# Fitting a helical minibinder to a response regulator

The surface this binder covers is a largely hydrophobic patch, formed by helices and a proline-containing loop and bordered by acidic side chains. It belongs to a response regulator from an uncultured Jannaschia species.

Target sequence: MRPEHDIPPETRPIRVLVLDDEPMILMGLRHTFISAGFEPICARSCAKALKAIDERSPDVAILDVNLGHETCEVVAHRLRKMQVPFALHTGDLDRQGELVTRLAAAILAKPSFPETIVQVVQNLHRDRTETSSEEFGAKVR

Starting binder, 67 residues: NNMKEKIKKIIEKIIEILKKIGLKLHKITKKAYKNKKVSEKIKKDLLKIGSGLQVIKDILEDILRKL

Here is the predicted structure of the unmutated complex.
Amino acid sequence: MRPEHDIPPETRPIRVLVLDDEPMILMGLRHTFISAGFEPICARSCAKALKAIDERSPDVAILDVNLGHETCEVVAHRLRKMQVPFALHTGDLDRQGELVTRLAAAILAKPSFPETIVQVVQNLHRDRTETSSEEFGAKVR
Amino acid sequence: NNMKEKIKKIIEKIIEILKKIGLKLHKITKKAYKNKKVSEKIKKDLLKIGSGLQVIKDILEDILRKL
């Protein structure tokens, strides 16, 4: 809940990079994020995701782990370097847990309801905002 | 008018059916992702169907709002 007097200045919608090689899954995620007030940036390949990162400056990302002949790892490394938080979209934590740990990533389970997807992204963005606030104004103590 | 109201009621019924199918599909998809014998293609296809159902439901809700 946000009180009226706590309205932030004119801010653009949160930009969510969504990387998945399947068009119908991207369409569903796009609808989910638009309905929740986000600006989705959809990419079907690592190359397109990297281009979108450079051109659109996403605030947060959801990365499918398996993209056919490639994995999301190159995109994840770019996002870490830029301090953009992301979640790995995965259904197999037993096999992919090492990847999650190595990339220090949040998890979005397959399948997830739209509400859960939105909540994961909101949490990632909130944690980034808390970190930025701590950098600007270190806790008074 | 009467026809408009009949269309609205039919769309409401379809949306309700899609919600029920969506819940059942979610449960099946979750089980599939926990089962090592289910191929990755089947898992992905189940996700695709779920995404498609959500889009169809969203469009029907938009139509309902315009009626």
């Amino acid at each position: 809940m946000r009180p009226e007097h706590d309205i932030p200045p004119e801010t653009r919608p949160i930009r969510v990079l969504v990387l998945d090689d399947e068009p119908m899954i991207l369409m569903g995620l796009r609808h989910t994020f638009i309905s929740a007030g986000f600006e989705p940036i959809c990419a079907r390949s690592c190359a397109k995701a990297l281009k979108a990162i450079d051109e659109r400056s996403p605030d947060v990302a959801i990365l499918d782990v398996n993209l056919g002949h490639e994995t999301c790892e190159v995109v994840a490394h770019r996002l870490r370097k830029m301090q953009v938080p992301f979640a790995l979209h995965t259904g197999d934590l037993d096999r992919q847990g090492e990847l999650v740990t190595r990339l220090a990533a949040a998890i979005l389970a397959k399948p997830s309801f739209p509400e859960t997807i939105v909540q994961v992204v909101q949490n990632l963005h909130r944690d980034r905002t808390e970190t930025s606030s701590e950098e600007f104004g270190a806790k008074v103590r | 008018n009467n026809m408009k109201e009949k269309i609205k009621k039919i769309i409401e019924k379809i949306i309700e059916i899609l919600k029920k199918i969506g819940l059942k599909l979610h449960k099946i998809t979750k089980k599939a992702y926990k089962n090592k014998k289910v191929s990755e293609k089947i898992k992905k296809d189940l996700l695709k169907i779920g995404s498609g159902l959500q889009v169809i439901k969203d469009i029907l809700e938009d139509i309902l709002r315009k009626l």

All structures and binding effects described here are computed predictions, not measurements. Each round applies mutations to the incumbent, the best design so far.

## The central patch and its acidic border

Q: Binder S51, on the second helix, rests against target M24. What does S51→W do?

A: It gives a better predicted binder, which becomes the incumbent. The tryptophan reaches target I25, G28, L29, P114 and I117, probably covering hydrophobic surface that serine is too small to fill.

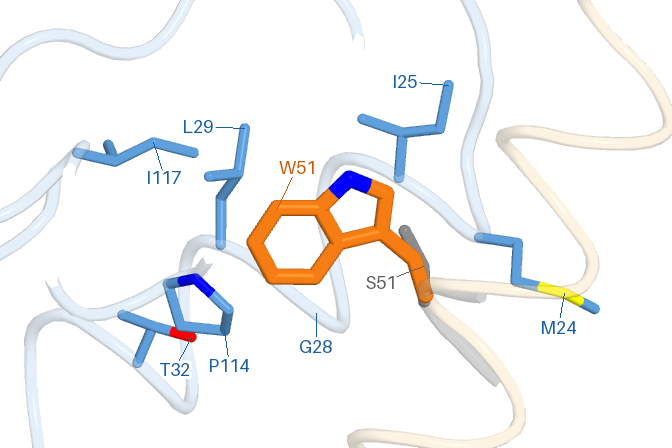
S51→W, with the old side chain gray, the new one orange, and target residues including I25, L29 and I117 blue. These views use one predicted model apiece and draw its polar contacts as dashes; the discussion ignores those that don't recur across predictions.

Q: Binder L23 touches target F113, T29 touches target P111, and K44 forms a salt bridge to target D21. How do L23→N, T29→Y and K44→T fare together?

A: The variant is far inferior by the score. It cannot be placed reliably on the target, so no contacts single out a cause.

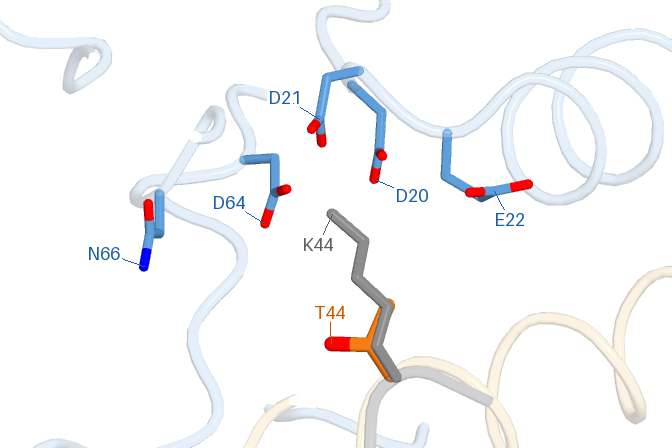
K44→T, overlaid on the earlier pose near target D20, D21 and D64.

Q: Binder Y33 lies against target G91 and K110, while K44 and K48 pair with target D21 and E22. What about Y33→D, K44→V and K48→G?

A: This is a much poorer predicted binder, again with an uncertain binding mode. Removing both lysines from an acidic border may hurt, but their effect cannot be separated from that of Y33→D.

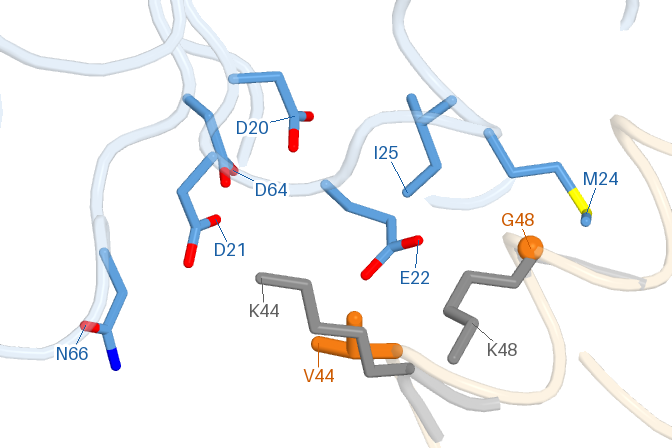
K44→V and K48→G, overlaid on the earlier pose near target D21, E22 and I25.

## Along the target's loop

Q: Binder H26 covers target P111 through F113, L47 meets target I25, K110 and P111, and V55 touches target M27. What follows from H26→D, L47→I and V55→M?

A: By the score, the result is far inferior, and the S51→W design stays. Without a trustworthy modelled complex, the reason remains open.

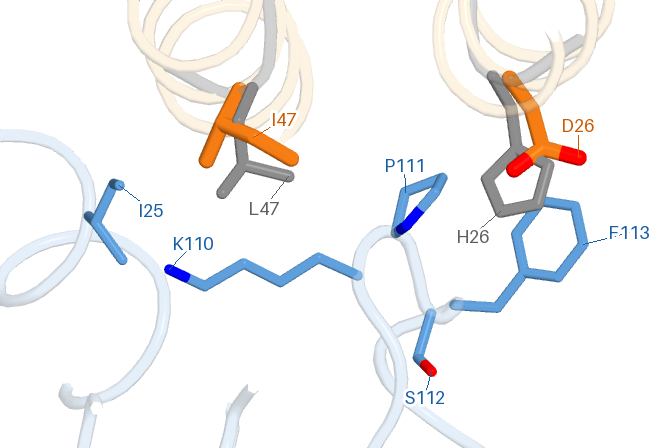
L47→I and H26→D, overlaid on the earlier pose beside target I25, P111 and F113.

Q: Binder L47 sits against the target's loop, G50 has no consistent partner, and D58 hydrogen-bonds to target H31. What happens with L47→Y, G50→Y and D58→Y?

A: The design is superior by the score, and all three tyrosines carry forward. Y47 hydrogen-bonds to target H89 and the backbone of target S112, Y50 leans on target P114, and Y58 touches target H31 while hydrogen-bonding to target T32. These additions seem collectively to outweigh the loss of binder K48's salt bridge.

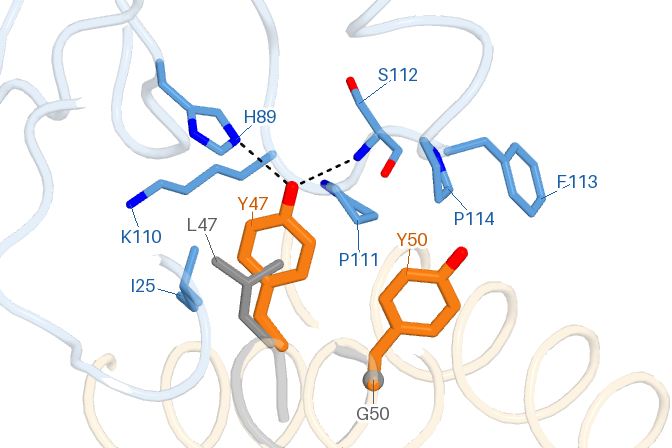
L47→Y and G50→Y with target H89, S112 and P114.

Q: Binder Y47 now combines those hydrogen bonds with packing against target H89, K110 and P111. Does Y47→F change anything?

A: It makes a much poorer predicted binder, so tyrosine stays. The ring keeps its packing partners and adds target I25, but both hydrogen bonds vanish. Since only a hydroxyl is removed, those bonds probably matter.

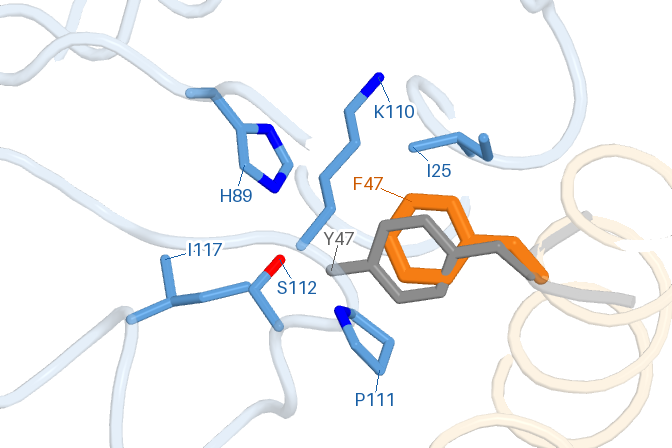
Y47→F beside target I25, H89 and S112.

Q: Binder H26 contacts target P111 and F113, and Q54 just grazes target P114. What comes of H26→R with Q54→Y?

A: A better predicted binder emerges and takes over as incumbent. R26 stays against target F113 and forms a salt bridge with target E115, while Y54 hydrogen-bonds to target T32 and rests on target P114. Either mutation could account for the gain.

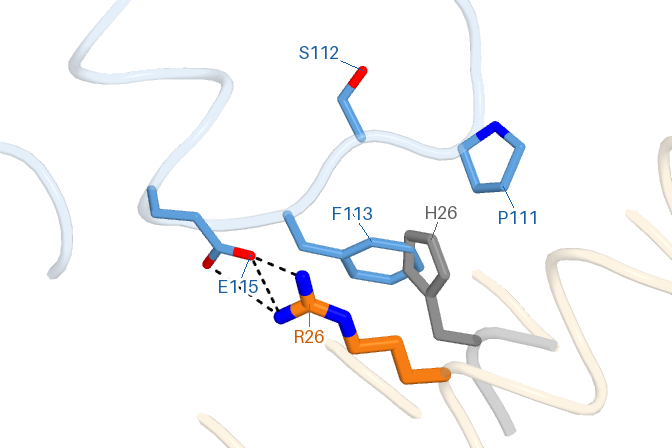
H26→R near target P111, F113 and E115.

## Between the target's helices

Q: Binder R26 pairs with target E115, Y47 bonds to target H89 and S112, and W51 fills the central patch. How does the combination R26→F, Y47→L and W51→S compare?

A: It is inferior by the score and is dropped. F26 and L47 still lie along the target's loop, but without the salt bridge or hydrogen bonds, and S51 reaches only target M24. Any of these losses may contribute.

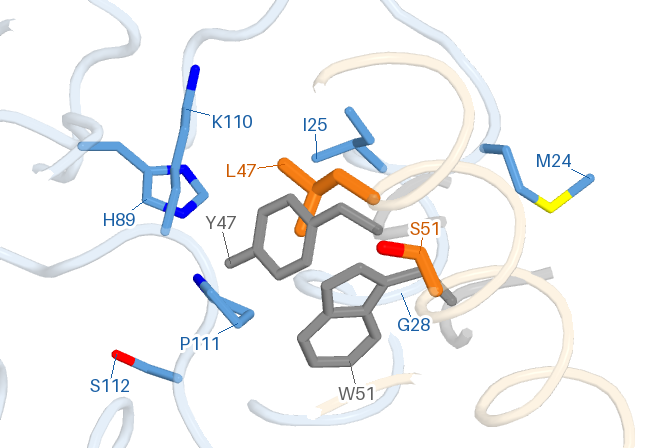
W51→S and Y47→L with target M24, I25 and H89.

Q: Binder R26 touches target F113 as well as E115. What does R26→L do alone?

A: Leucine yields a poorer predicted binder. It contacts target P111 and F113 but cannot pair with the glutamate, suggesting that arginine's charge adds something beyond packing.

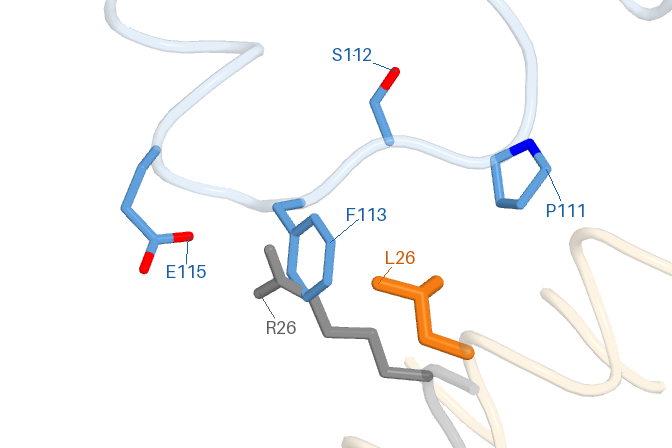
R26→L beside target P111, F113 and E115.

Q: Binder W51 spans from target I25, G28 and L29 to target F113, P114 and I117. How does W51→M fare?

A: By the score, it is inferior. Methionine retains only target I25 and G28. Hydrophobicity alone appears insufficient, as the broad indole ring reaches both sides of the patch.

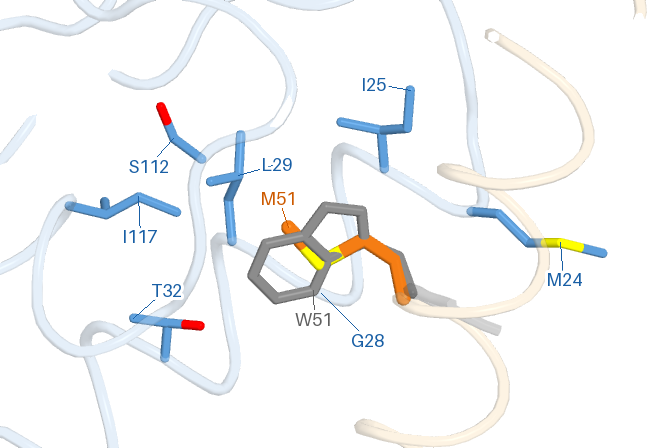
W51→M among target I25, G28, L29 and I117.

Q: Binder Y47 hydrogen-bonds to target H89 and S112, and Y58 rests on target H31. What is the effect of Y47→L plus Y58→S?

A: The pair makes a poorer predicted binder. S58 keeps contact with target H31 and adds a hydrogen bond, whereas L47 holds only target I25 and P111. Losing Y47's hydroxyl is a plausible cause, though the contacts do not explain why Y47→F costs more.

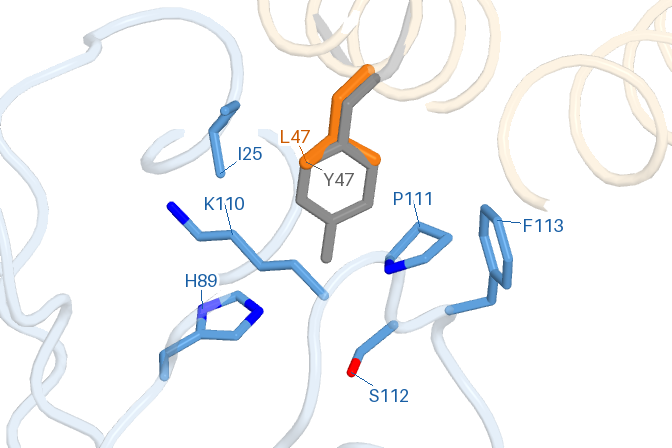
Y47→L near target I25, H89 and P111.

Q: Binder Y50 covers target F113 and P114, R26 pairs with target E115, and W51 occupies the central patch. Where do R26→F, Y50→S and W51→S lead?

A: They lead to a design far inferior by the score. F26 meets the loop without a salt bridge, S50 finds no lasting partner, and S51 touches only target M24. Removing neighbouring rings probably strips away much of the buried surface.

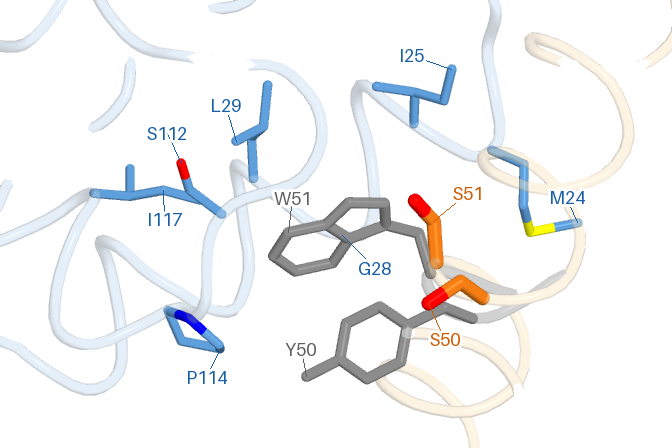
W51→S and Y50→S with target M24, L29 and P114.

## Across the patch and out to its rims

Q: Binder Y54 hydrogen-bonds to target T32 and touches target P114. What does Y54→M do?

A: The two designs are about level by the score, and the incumbent keeps Y54. Methionine merely brushes target P114, but binder Y58 picks up a hydrogen bond to target T32, which may compensate.

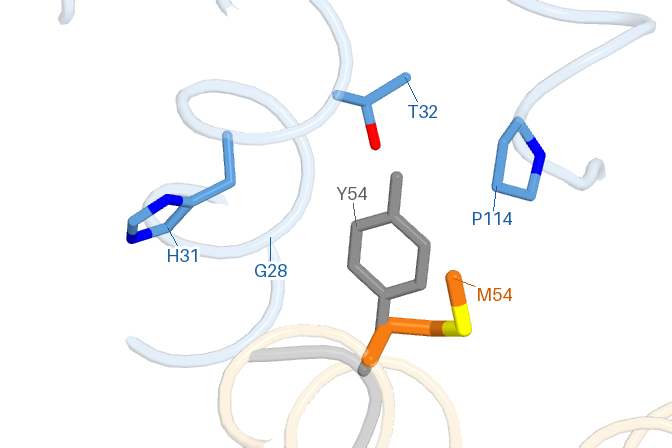
Y54→M beside target H31, T32 and P114.

Q: Binder R26, Y50 and W51 all contact target F113. What if R26→H, Y50→G and W51→S restore the starting residues?

A: The result is a much poorer predicted binder. H26 returns to the loop without reaching target E115, G50 makes no stable contact, and S51 falls back to target M24. Binder Y47 also loses its bond to target S112, hinting that these residues help hold it in place.

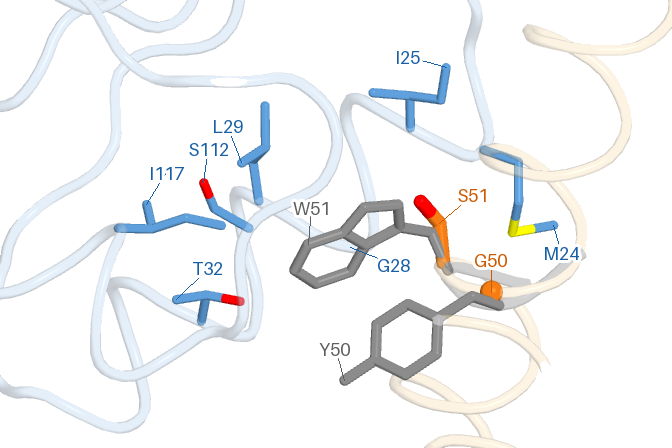
W51→S and Y50→G near target M24, I25 and S112.

Q: Binder T29, on the first helix, sits against target P111. How does T29→F compare?

A: Phenylalanine is inferior by the score and is not kept. It touches the same proline, so the contacts offer no explanation.

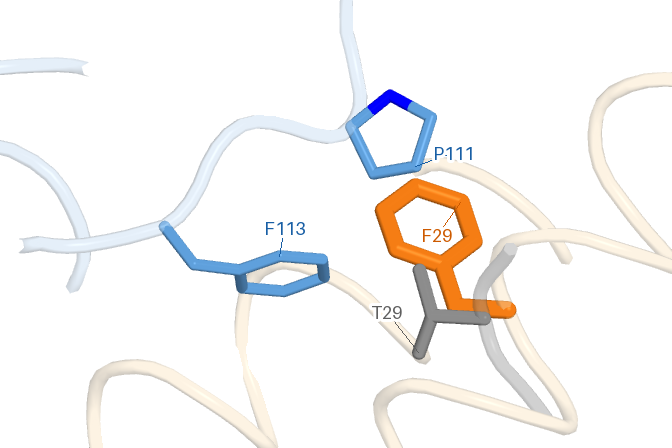
T29→F with target P111 and F113.

Q: Binder R26 pairs with target E115, V55 meets target M27 and H31, and Y58 also meets that histidine. What do R26→L, V55→R and Y58→F produce?

A: They produce a much poorer predicted binder, and the incumbent stands. L26 lacks the salt bridge, R55 keeps only target M27, and F58 still touches target H31. The drop exceeds that of R26→L alone, perhaps because R55 brings a charge against a nonpolar side chain, although Y58→F may contribute.

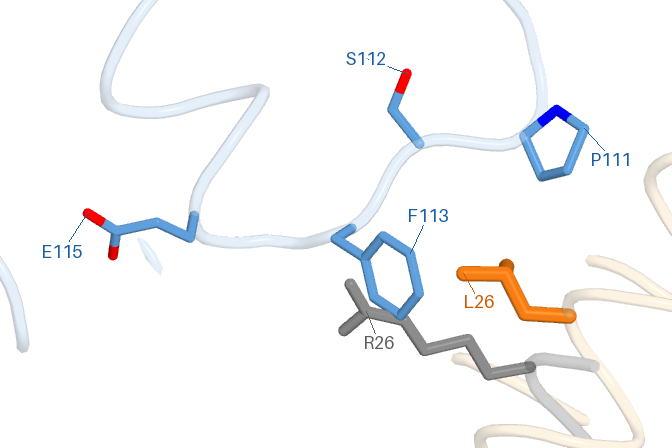
R26→L near target P111, S112, F113 and E115.

## The whole interface

The best design carries H26→R, L47→Y, G50→Y, S51→W, Q54→Y and D58→Y. It is a far better predicted binder than the start, with a confidently modelled interface.

Final sequence: NNMKEKIKKIIEKIIEILKKIGLKLRKITKKAYKNKKVSEKIKKDLYKIYWGLYVIKYILEDILRKL

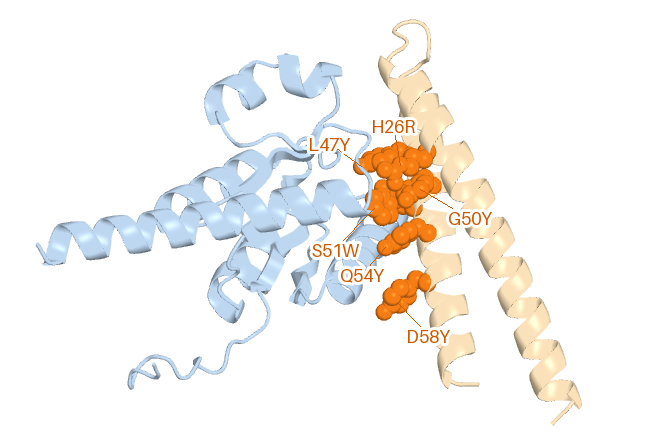
The final complex, with the target pale blue, the binder pale orange, and side chains that differ from the start as orange spheres.

The predictions favor an aromatic face on the binder's second helix. Position 51 does best with tryptophan, broad enough to bridge the target's helices, and position 47 with tyrosine, whose hydroxyl reaches target H89 and the S112 backbone. On the first helix, they favor arginine at 26, lying against target F113 and pairing with target E115. Tyrosines at binder positions 50 and 58 add packing, though neither is tested alone, and position 54 accepts tyrosine or methionine.

The same predictions argue against shrinking binder W51, removing Y47's hydroxyl, making position 26 nonpolar, or putting phenylalanine at 29. Replacing binder K44 and K48 near the acidic border, or adding a charge at 55, also looks risky, though that evidence comes only from combined mutations.